# Reading the interface between a minibinder and a Klebsiella EIIA protein

The target is a PTS EIIA type-2 domain-containing protein from Klebsiella pneumoniae: MPQAQHISLTNFLDSGLYTSLTERLVAAQRHIDNEVKVTDSLKDSFDDTNNNLFQLGADNIFLGRKAATKEEAIRFAGEQLVKGGYVEPEYVQAMLDREKLTSTYLGESIAVPHGTIEAKDRVLKTGVVFCQYPEGVRFGEEEDEVARLVIGIAARNNEHIQVITSLTNALDDETVIERLAKTTSVDEVLALLNK

The starting binder is an 86-residue minibinder with four helices: SRRSRRLRRLFKEASRVLEDAESDEERVRLIVRYAAQQLVEARSSGIPEEEAIEILVRIASVLFTLPEDEAREIIEELRDAVRRSQ

A model of the two together, with the target as the first chain:
């Protein structure tokens, strides 16, 4: 295993939090079945409507692309992140390396390639590149893990999860995903993602 | 496919759970709790436990940038802990 992957796992486990909280959370979970606690604690949250895609402008949108492999799609996304000033050139290989660890396919035609934790110092500013593949690119081992929306992510510090949660919220609706996968209009992409 | 839609739905739920977290420690707590809840629900809802594990492995790997085998180790340890609590 590369040393960088071991360091990431070590930081996660070195908090002591994994083991201690896992045992405590499992104990707390035992009582959920005995009590009428709504797992649907969806509470009225007024923040669910925020579109928080960082720095998405027309220069970050690339429609009508084709790729034979996910590696071609990931390399393109990384190169656009370099050209946009989001990352140093070494980040492209970091994105390829990261995808080898496990697929970044999120379901429903969406993949979110990004770099390894060790490459975070190569990120100059947080942002995304939106790359549309109308005919799809295989992003996983299952035959239906085909991405039509390949969204490359560069995130500083701990903004990685915030970017992903913003993307998840913007891509909540299956009809929005279908329009994004088929549109030829950059303005439509901006309108759908910034609404 | 049904698996792809389920992956997307669970990813959205996990992302929402993390939305207000302010530290990596809190994010770990929230994801471990969320994953445990999903493993309990899979047993009661008829979703194959193996499918739930595969989906949770993907979620953890993407959110925390973990290698698949490391994410799997965490999720399977959690699955075993959930089973012991029954």
């Amino acid at each position: 295993m590369p040393q960088a992957q071991h360091i990431s796992l070590t930081n996660f486990l070195d908090s002591g939090l994994y083991t201690s909280l896992t045992e405590r959370l499992v104990a707390a979970q035992r009582h959920i079945d005995n009590e009428v606690k709504v797992t649907d604690s969806l509470k009225d949250s007024f923040d669910d409507t925020n579109n928080n895609l960082f720095q998405l402008g027309a220069d970050n949108i690339f429609l009508g692309r084709k790729a034979a492999t996910k590696e071609e799609a990931i390399r393109f996304a990384g190169e656009q992140l370099v050209k946009g000033g989001y990352v140093e050139p070494e980040y492209v290989q970091a994105m390829l390396d990261r995808e080898k660890l496990t697929s970044t396919y999120l379901g429903e035609s969406i993949a979110v390639p990004h770099g390894t934790i060790e490459a975070k110092d190569r990120v100059l500013k947080t942002g995304v590149v939106f790359c549309q593949y109308p005919e799809g690119v295989r992003f996983g081992e299952e035959e239906d893990e085909v991405a039509r929306l390949v969204i490359g992510i560069a995130a500083r510090n701990n903004e990685h999860i915030q970017v992903i949660t913003s993307l998840t919220n913007a891509l909540d609706d299956e009809t929005v995903i279908e329009r994004l996968a088929k549109t030829t209009s950059v303005d439509e992409v901006l309108a759908l993602l910034n609404k | 496919s049904r698996r792809s839609r389920r992956l997307r739905r669970l990813f959205k739920e996990a992302s929402r759970v993390l939305e207000d977290a302010e530290s990596d420690e809190e994010r770990v707590r929230l994801i471990v709790r969320y994953a445990a809840q999903q493993l309990v629900e899979a047993r009661s809802s008829g979703i194959p436990e193996e499918e739930a594990i595969e989906i949770l492995v993907r979620i953890a790997s993407v959110l925390f940038t973990l290698p698949e085998d490391e994410a799997r180790e965490i999720i399977e340890e959690l699955r075993d802990a959930v089973r012991r609590s029954q």

In the starting model, binder helix 1 lies across the target loop from Tyr105 to Glu108 and the target helix bearing Ile164, Thr168 and Asp172. The binder's N-terminal end reaches an acidic loop containing Glu142, Asp144 and Glu145, while helix 3 sits by target Arg98, Thr102 and His160. Every structure and every statement about binding here comes from computational prediction rather than measurement.

Each mutant is built on, and compared with, the baseline, meaning the best design up to that point. All mutations are in the binder.

## Helices 3 and 4

Val82Ile is predicted to be harmless. The valine, in helix 4, has no lasting contact with the target, and the slightly larger isoleucine only grazes target Ser8. An extra methylene group at the fringe of the interface probably buries too little surface to matter. The baseline keeps Val82.

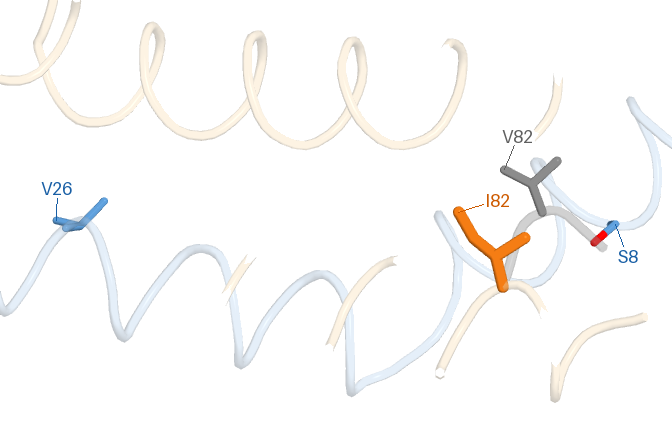
Val82Ile is shown with target Ser8 and Val26, with the old side chain in gray, the new one in orange and target residues in blue. Here and below, any dashes link polar atoms that lie close in one sampled model; the discussion ignores those that don't recur across predictions.

With Arg58Ala, predicted affinity falls. From helix 3, the arginine rests against target Ser103, hydrogen-bonds to the backbone of Tyr105 and forms a salt bridge with Glu145. Alanine keeps none of these contacts. The likely lesson is that this spot needs reach and positive charge, which let a single side chain engage both target loops. Arg58 stays.

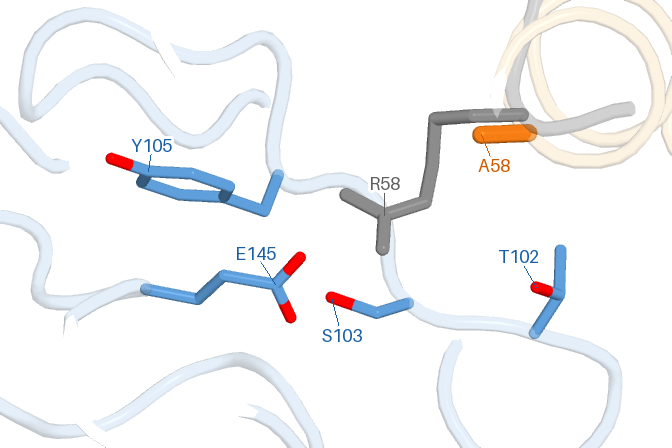
Arg58Ala is shown with target Thr102, Ser103, Tyr105 and Glu145.

Ile74Val is predicted to stabilize the complex. The isoleucine in helix 4 makes no consistent target contact, whereas the valine packs against target Leu21. A smaller side chain gaining a contact may seem odd, but trimming it could let the helix settle closer to this hydrophobic surface. Contacts also shift elsewhere, so the explanation is tentative. Val74 enters the baseline.

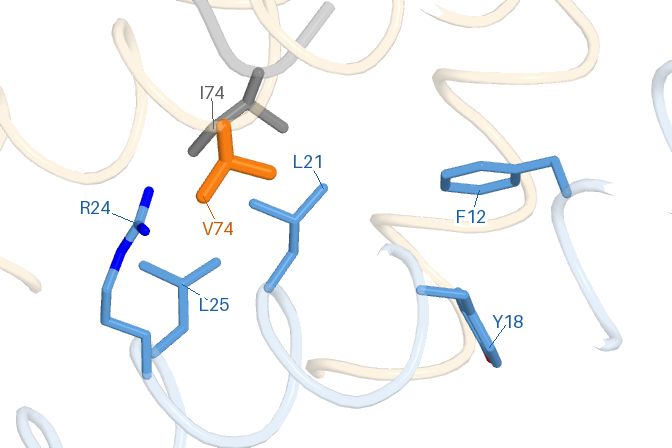
Ile74Val is shown with target Phe12, Tyr18, Leu21, Arg24 and Leu25.

For Val57Ala, predicted affinity is lower. Neither residue at this helix 3 position holds a steady contact with the target, so the contacts do not explain the result. Valine might support the binder's own fold or the placement of neighboring Arg58. It is retained.

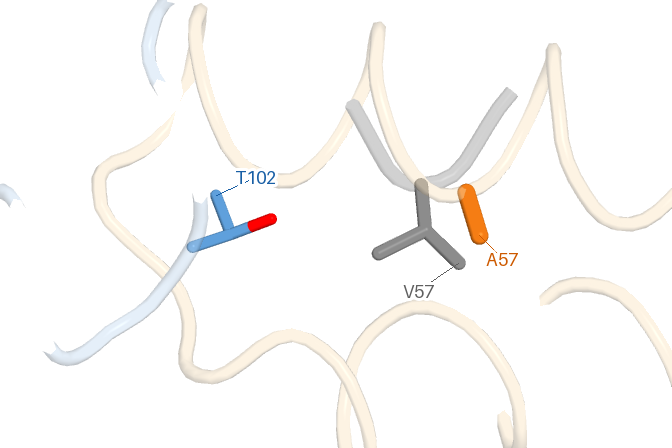
Val57Ala is shown with target Thr102.

## Helix 1 and the start of helix 2

Phe11Asn is predicted to be very harmful. The phenylalanine in helix 1 packs against target Leu106 and Ile164, both hydrophobic. Asparagine gives up that packing for a hydrogen bond to the Leu106 backbone, and binder Val62 loses its hold on Leu106 too. A small polar group is probably a poor substitute for a ring that shields these greasy side chains from water. The baseline keeps Phe11.

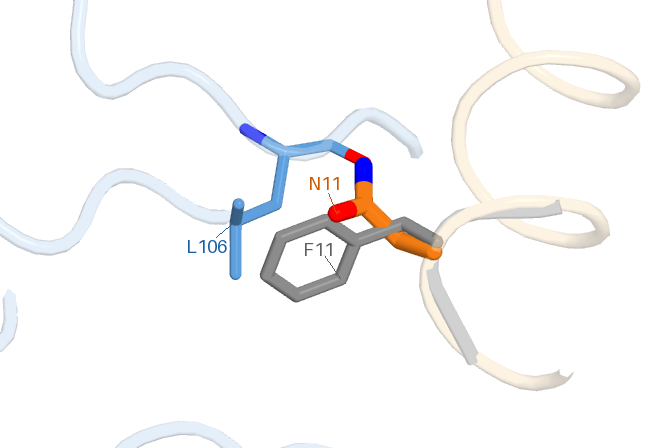
Phe11Asn is shown with target Leu106, with the old binder superimposed on the new pose.

Asp24Trp is predicted to destabilize the complex. The aspartate, early in helix 2, has no persistent partner on the target, while tryptophan lies against target Val26, Gln29, Asn158 and Ile161. Over on helix 1, however, binder Lys12 loses a salt bridge to target Glu108 and a hydrogen bond to the Asp172 backbone. The bulky ring may nudge the binder out of position, showing how added contact can come at a price. Asp24 remains.

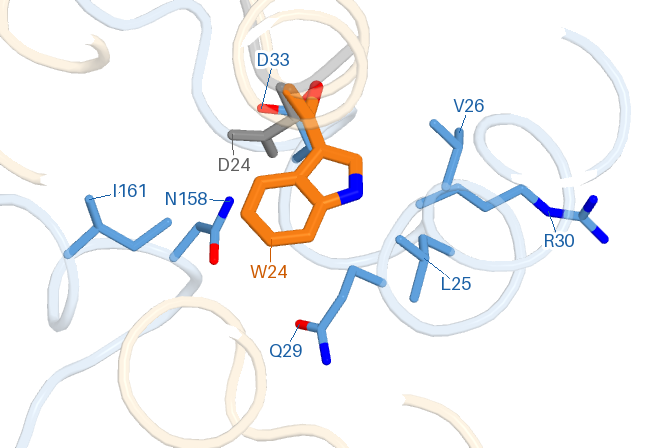
Asp24Trp is shown with target Val26, Gln29, Asn158 and Ile161 among the surrounding residues.

Predicted affinity falls sharply with Arg8Glu. In helix 1, the arginine packs against target Gly107 and Glu108, forms a salt bridge with Glu108 and hydrogen-bonds to the Leu171 backbone. Glutamate still touches Glu108, but now brings a negative charge up to another, and the Gly107 and Leu171 contacts disappear. Repulsion and poorer filling of the site plausibly act together. This mutant is set aside.

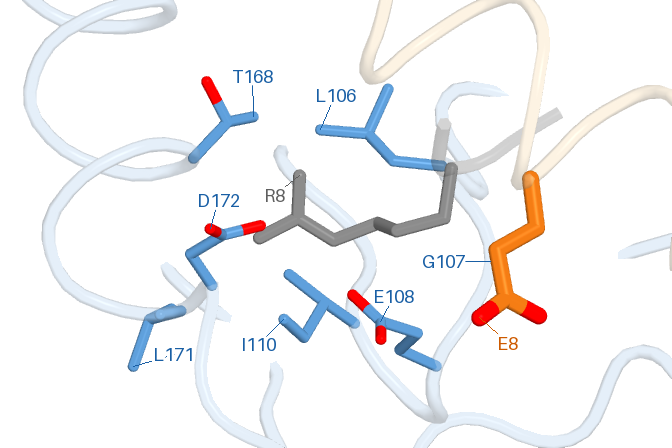
Arg8Glu is shown with target Gly107, Glu108, Leu171 and their neighbors.

Ser4Asp/Lys12Arg is predicted to be helpful. Both positions are on helix 1. Ser4 only brushes the target, whereas Asp4 packs against target Tyr105 and Gly107 and hydrogen-bonds to Tyr105 and the Glu108 backbone, despite lying near negatively charged Asp144. Arg12 preserves the lysine's salt bridge to target Glu108 and its packing on Thr168 and Asp172, but loses the salt bridge and hydrogen bond to Asp172.

The new contacts at position 4 are an appealing explanation, though neither mutation is tested alone and the credit cannot be divided. Both are carried forward, and in this new baseline binder Arg8 no longer forms its salt bridge with target Glu108.

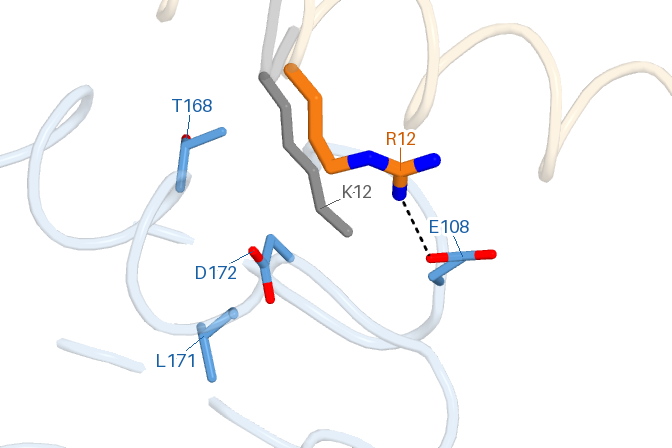
The Lys12Arg mutation is shown with target Glu108, Thr168, Leu171 and Asp172.

With Arg8Phe, predicted affinity rises. The arginine now packs against target Gly107, Glu108 and Ile110 and hydrogen-bonds to the backbones of Thr168 and Leu171. Phenylalanine gives up those hydrogen bonds but keeps the packing and extends it to Leu106, Thr168 and Leu171. Its own backbone also hydrogen-bonds to that of target Leu106.

Taken with the glutamate mutant, this suggests a largely hydrophobic pocket with an acidic rim. Arginine can serve through its long hydrocarbon stem, glutamate is a poor match, and an aromatic ring fits best of the three. Phe8 joins the baseline.

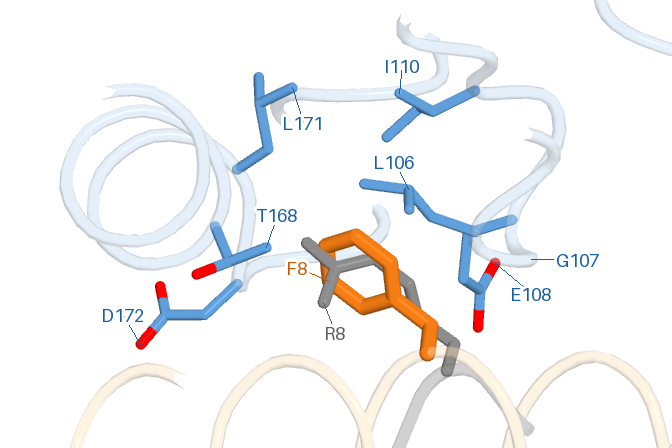
Arg8Phe is shown with target Leu106, Gly107, Glu108, Ile110, Thr168, Leu171 and Asp172.

## Helix 2 and the surrounding helices

Glu19Ala/Val28Ala leaves predicted affinity about the same. Glu19 in helix 1 rests on target Thr165, while its replacement makes a backbone hydrogen bond with Gln162. In helix 2, Val28 packs against target Thr22, Leu25 and Val26, and alanine retains Thr22 and Leu25. Nearby, binder Val32 picks up target Phe12 and Leu21, which may offset the loss. Neither mutation is adopted.

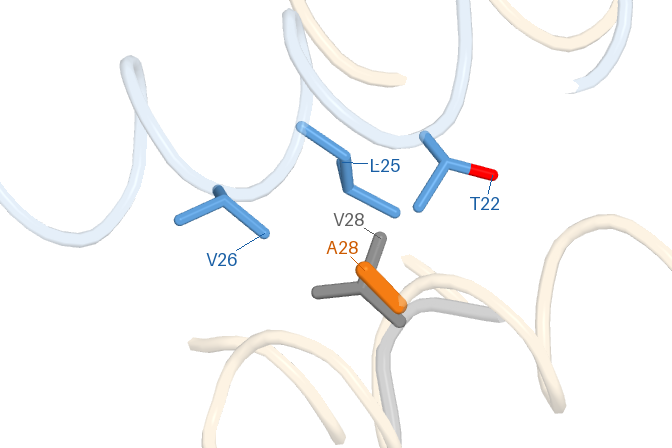
The Val28Ala mutation is shown with target Thr22, Leu25 and Val26.

Val40Leu/Ser61Ala is predicted to be neutral. Leucine reaches from helix 2 to target Leu9, with which valine has no regular contact. In helix 3, alanine packs against target Thr102 as serine does and adds a backbone hydrogen bond with Arg98, a bond that needs no hydroxyl side chain. These gains are either small or balanced by the loss of the salt bridge between binder Glu25 and target Arg30. The baseline is unchanged.

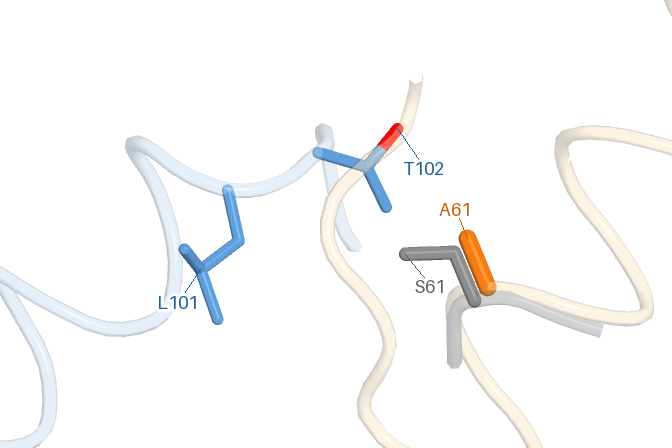
The Ser61Ala mutation is shown with target Leu101 and Thr102.

## The N-terminal end and the flanks

Asp4Lys is predicted to destabilize the complex severely. The aspartate sits near target Glu108 and Asp144, so charge alone would argue for lysine. Yet lysine merely rests against Asp144, losing the hydrogen bonds to Tyr105 and the Glu108 backbone along with the packing on Tyr105 and Gly107. Binder Arg3 also loses its salt bridge to target Glu145. A short hydrogen-bond acceptor that fits the loop appears to be worth more here than a complementary charge. Asp4 is kept.

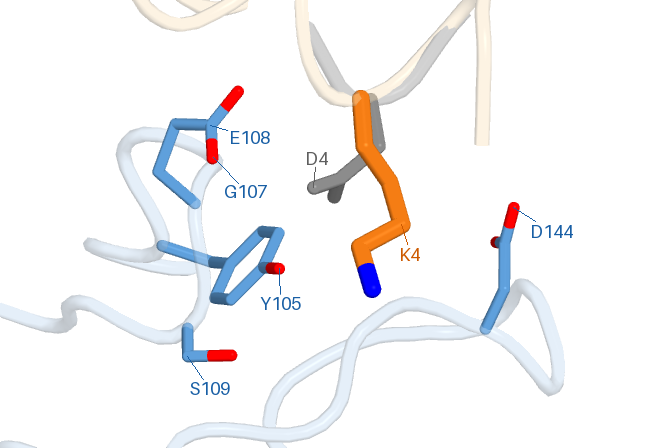
Asp4Lys is shown with target Tyr105, Gly107, Glu108, Ser109 and Asp144.

Arg29Gln/Glu68Tyr makes little difference to predicted affinity. Position 29 in helix 2 keeps its backbone hydrogen bond with target Tyr18, and glutamine adds packing on Thr22. Position 68 in helix 4 keeps its backbone-to-backbone hydrogen bond with target Leu101. Contacts made through the main chain can survive a change of side chain, which probably explains the tolerance. The baseline retains Arg29 and Glu68.

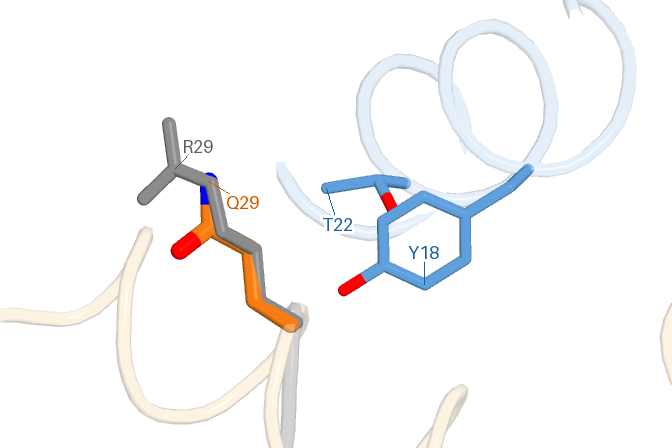
The Arg29Gln mutation is shown with target Tyr18 and Thr22.

Predicted affinity is lower for Arg3Gln/Glu25Phe. In helix 1, Arg3 forms a salt bridge with target Glu145, while glutamine finds no stable partner. In helix 2, Glu25 packs against target Val26 and forms a salt bridge with Arg30, while phenylalanine touches Thr22 instead. Each mutation removes a charge pair, and either or both could be responsible. Neither is carried forward.

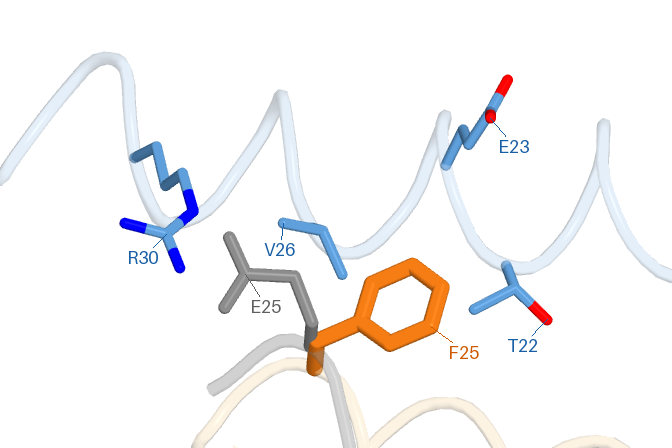
The Glu25Phe mutation is shown with target Thr22, Glu23, Val26 and Arg30.

Val40Leu on its own is predicted to be harmless. Leucine again gains the contact with target Leu9 that valine lacks, and the salt bridge between binder Glu25 and target Arg30 again disappears. That bridge can therefore be lost without an evident net cost. Since this mutant and Val40Leu/Ser61Ala both match the baseline, Ser61Ala seems to have little effect either. Val40 stays.

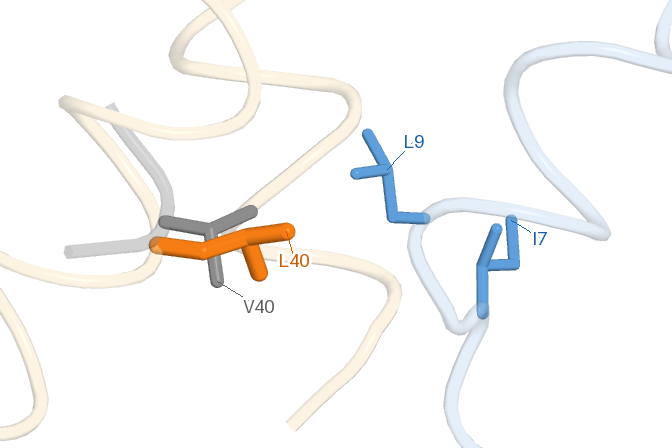
Val40Leu is shown with target Ile7 and Leu9.

## The whole interface

The best design overall is Ser4Asp/Arg8Phe/Lys12Arg/Ile74Val: SRRDRRLFRLFREASRVLEDAESDEERVRLIVRYAAQQLVEARSSGIPEEEAIEILVRIASVLFTLPEDEAREVIEELRDAVRRSQ

Its predicted affinity is much higher than that of the starting binder, and its interface is modelled with confidence.

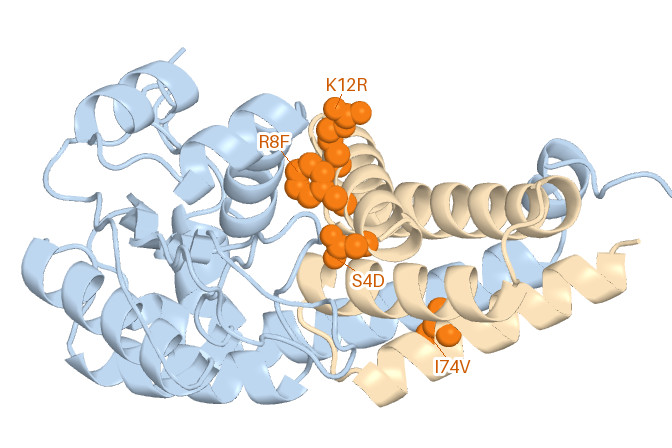
The final complex is shown with the target in pale blue, the binder in pale orange and side chains that differ from the start as orange spheres.

The predictions favor a binder anchored by helix 1, with aromatic side chains at positions 8 and 11 covering the hydrophobic surface around target Leu106. They prefer aspartate to lysine at position 4, where it hydrogen-bonds to the adjoining target loop. Arg12 accompanies Asp4, though its separate contribution is unknown. A long, positive side chain is favored at binder position 58, facing target Glu145, and possibly at position 3. A compact valine suits position 74, beside target Leu21 and Leu25, while binder positions 40, 61 and 82 tolerate the modest changes tried.

The same predictions argue against a small polar residue at binder position 11, a negative charge at 8, a long positive side chain at 4, a bulky ring at 24, and trimming 57 or 58 to alanine. Although this site carries several acidic residues, the models favor hydrophobic fit and well-placed hydrogen bonds over simply adding positive charge.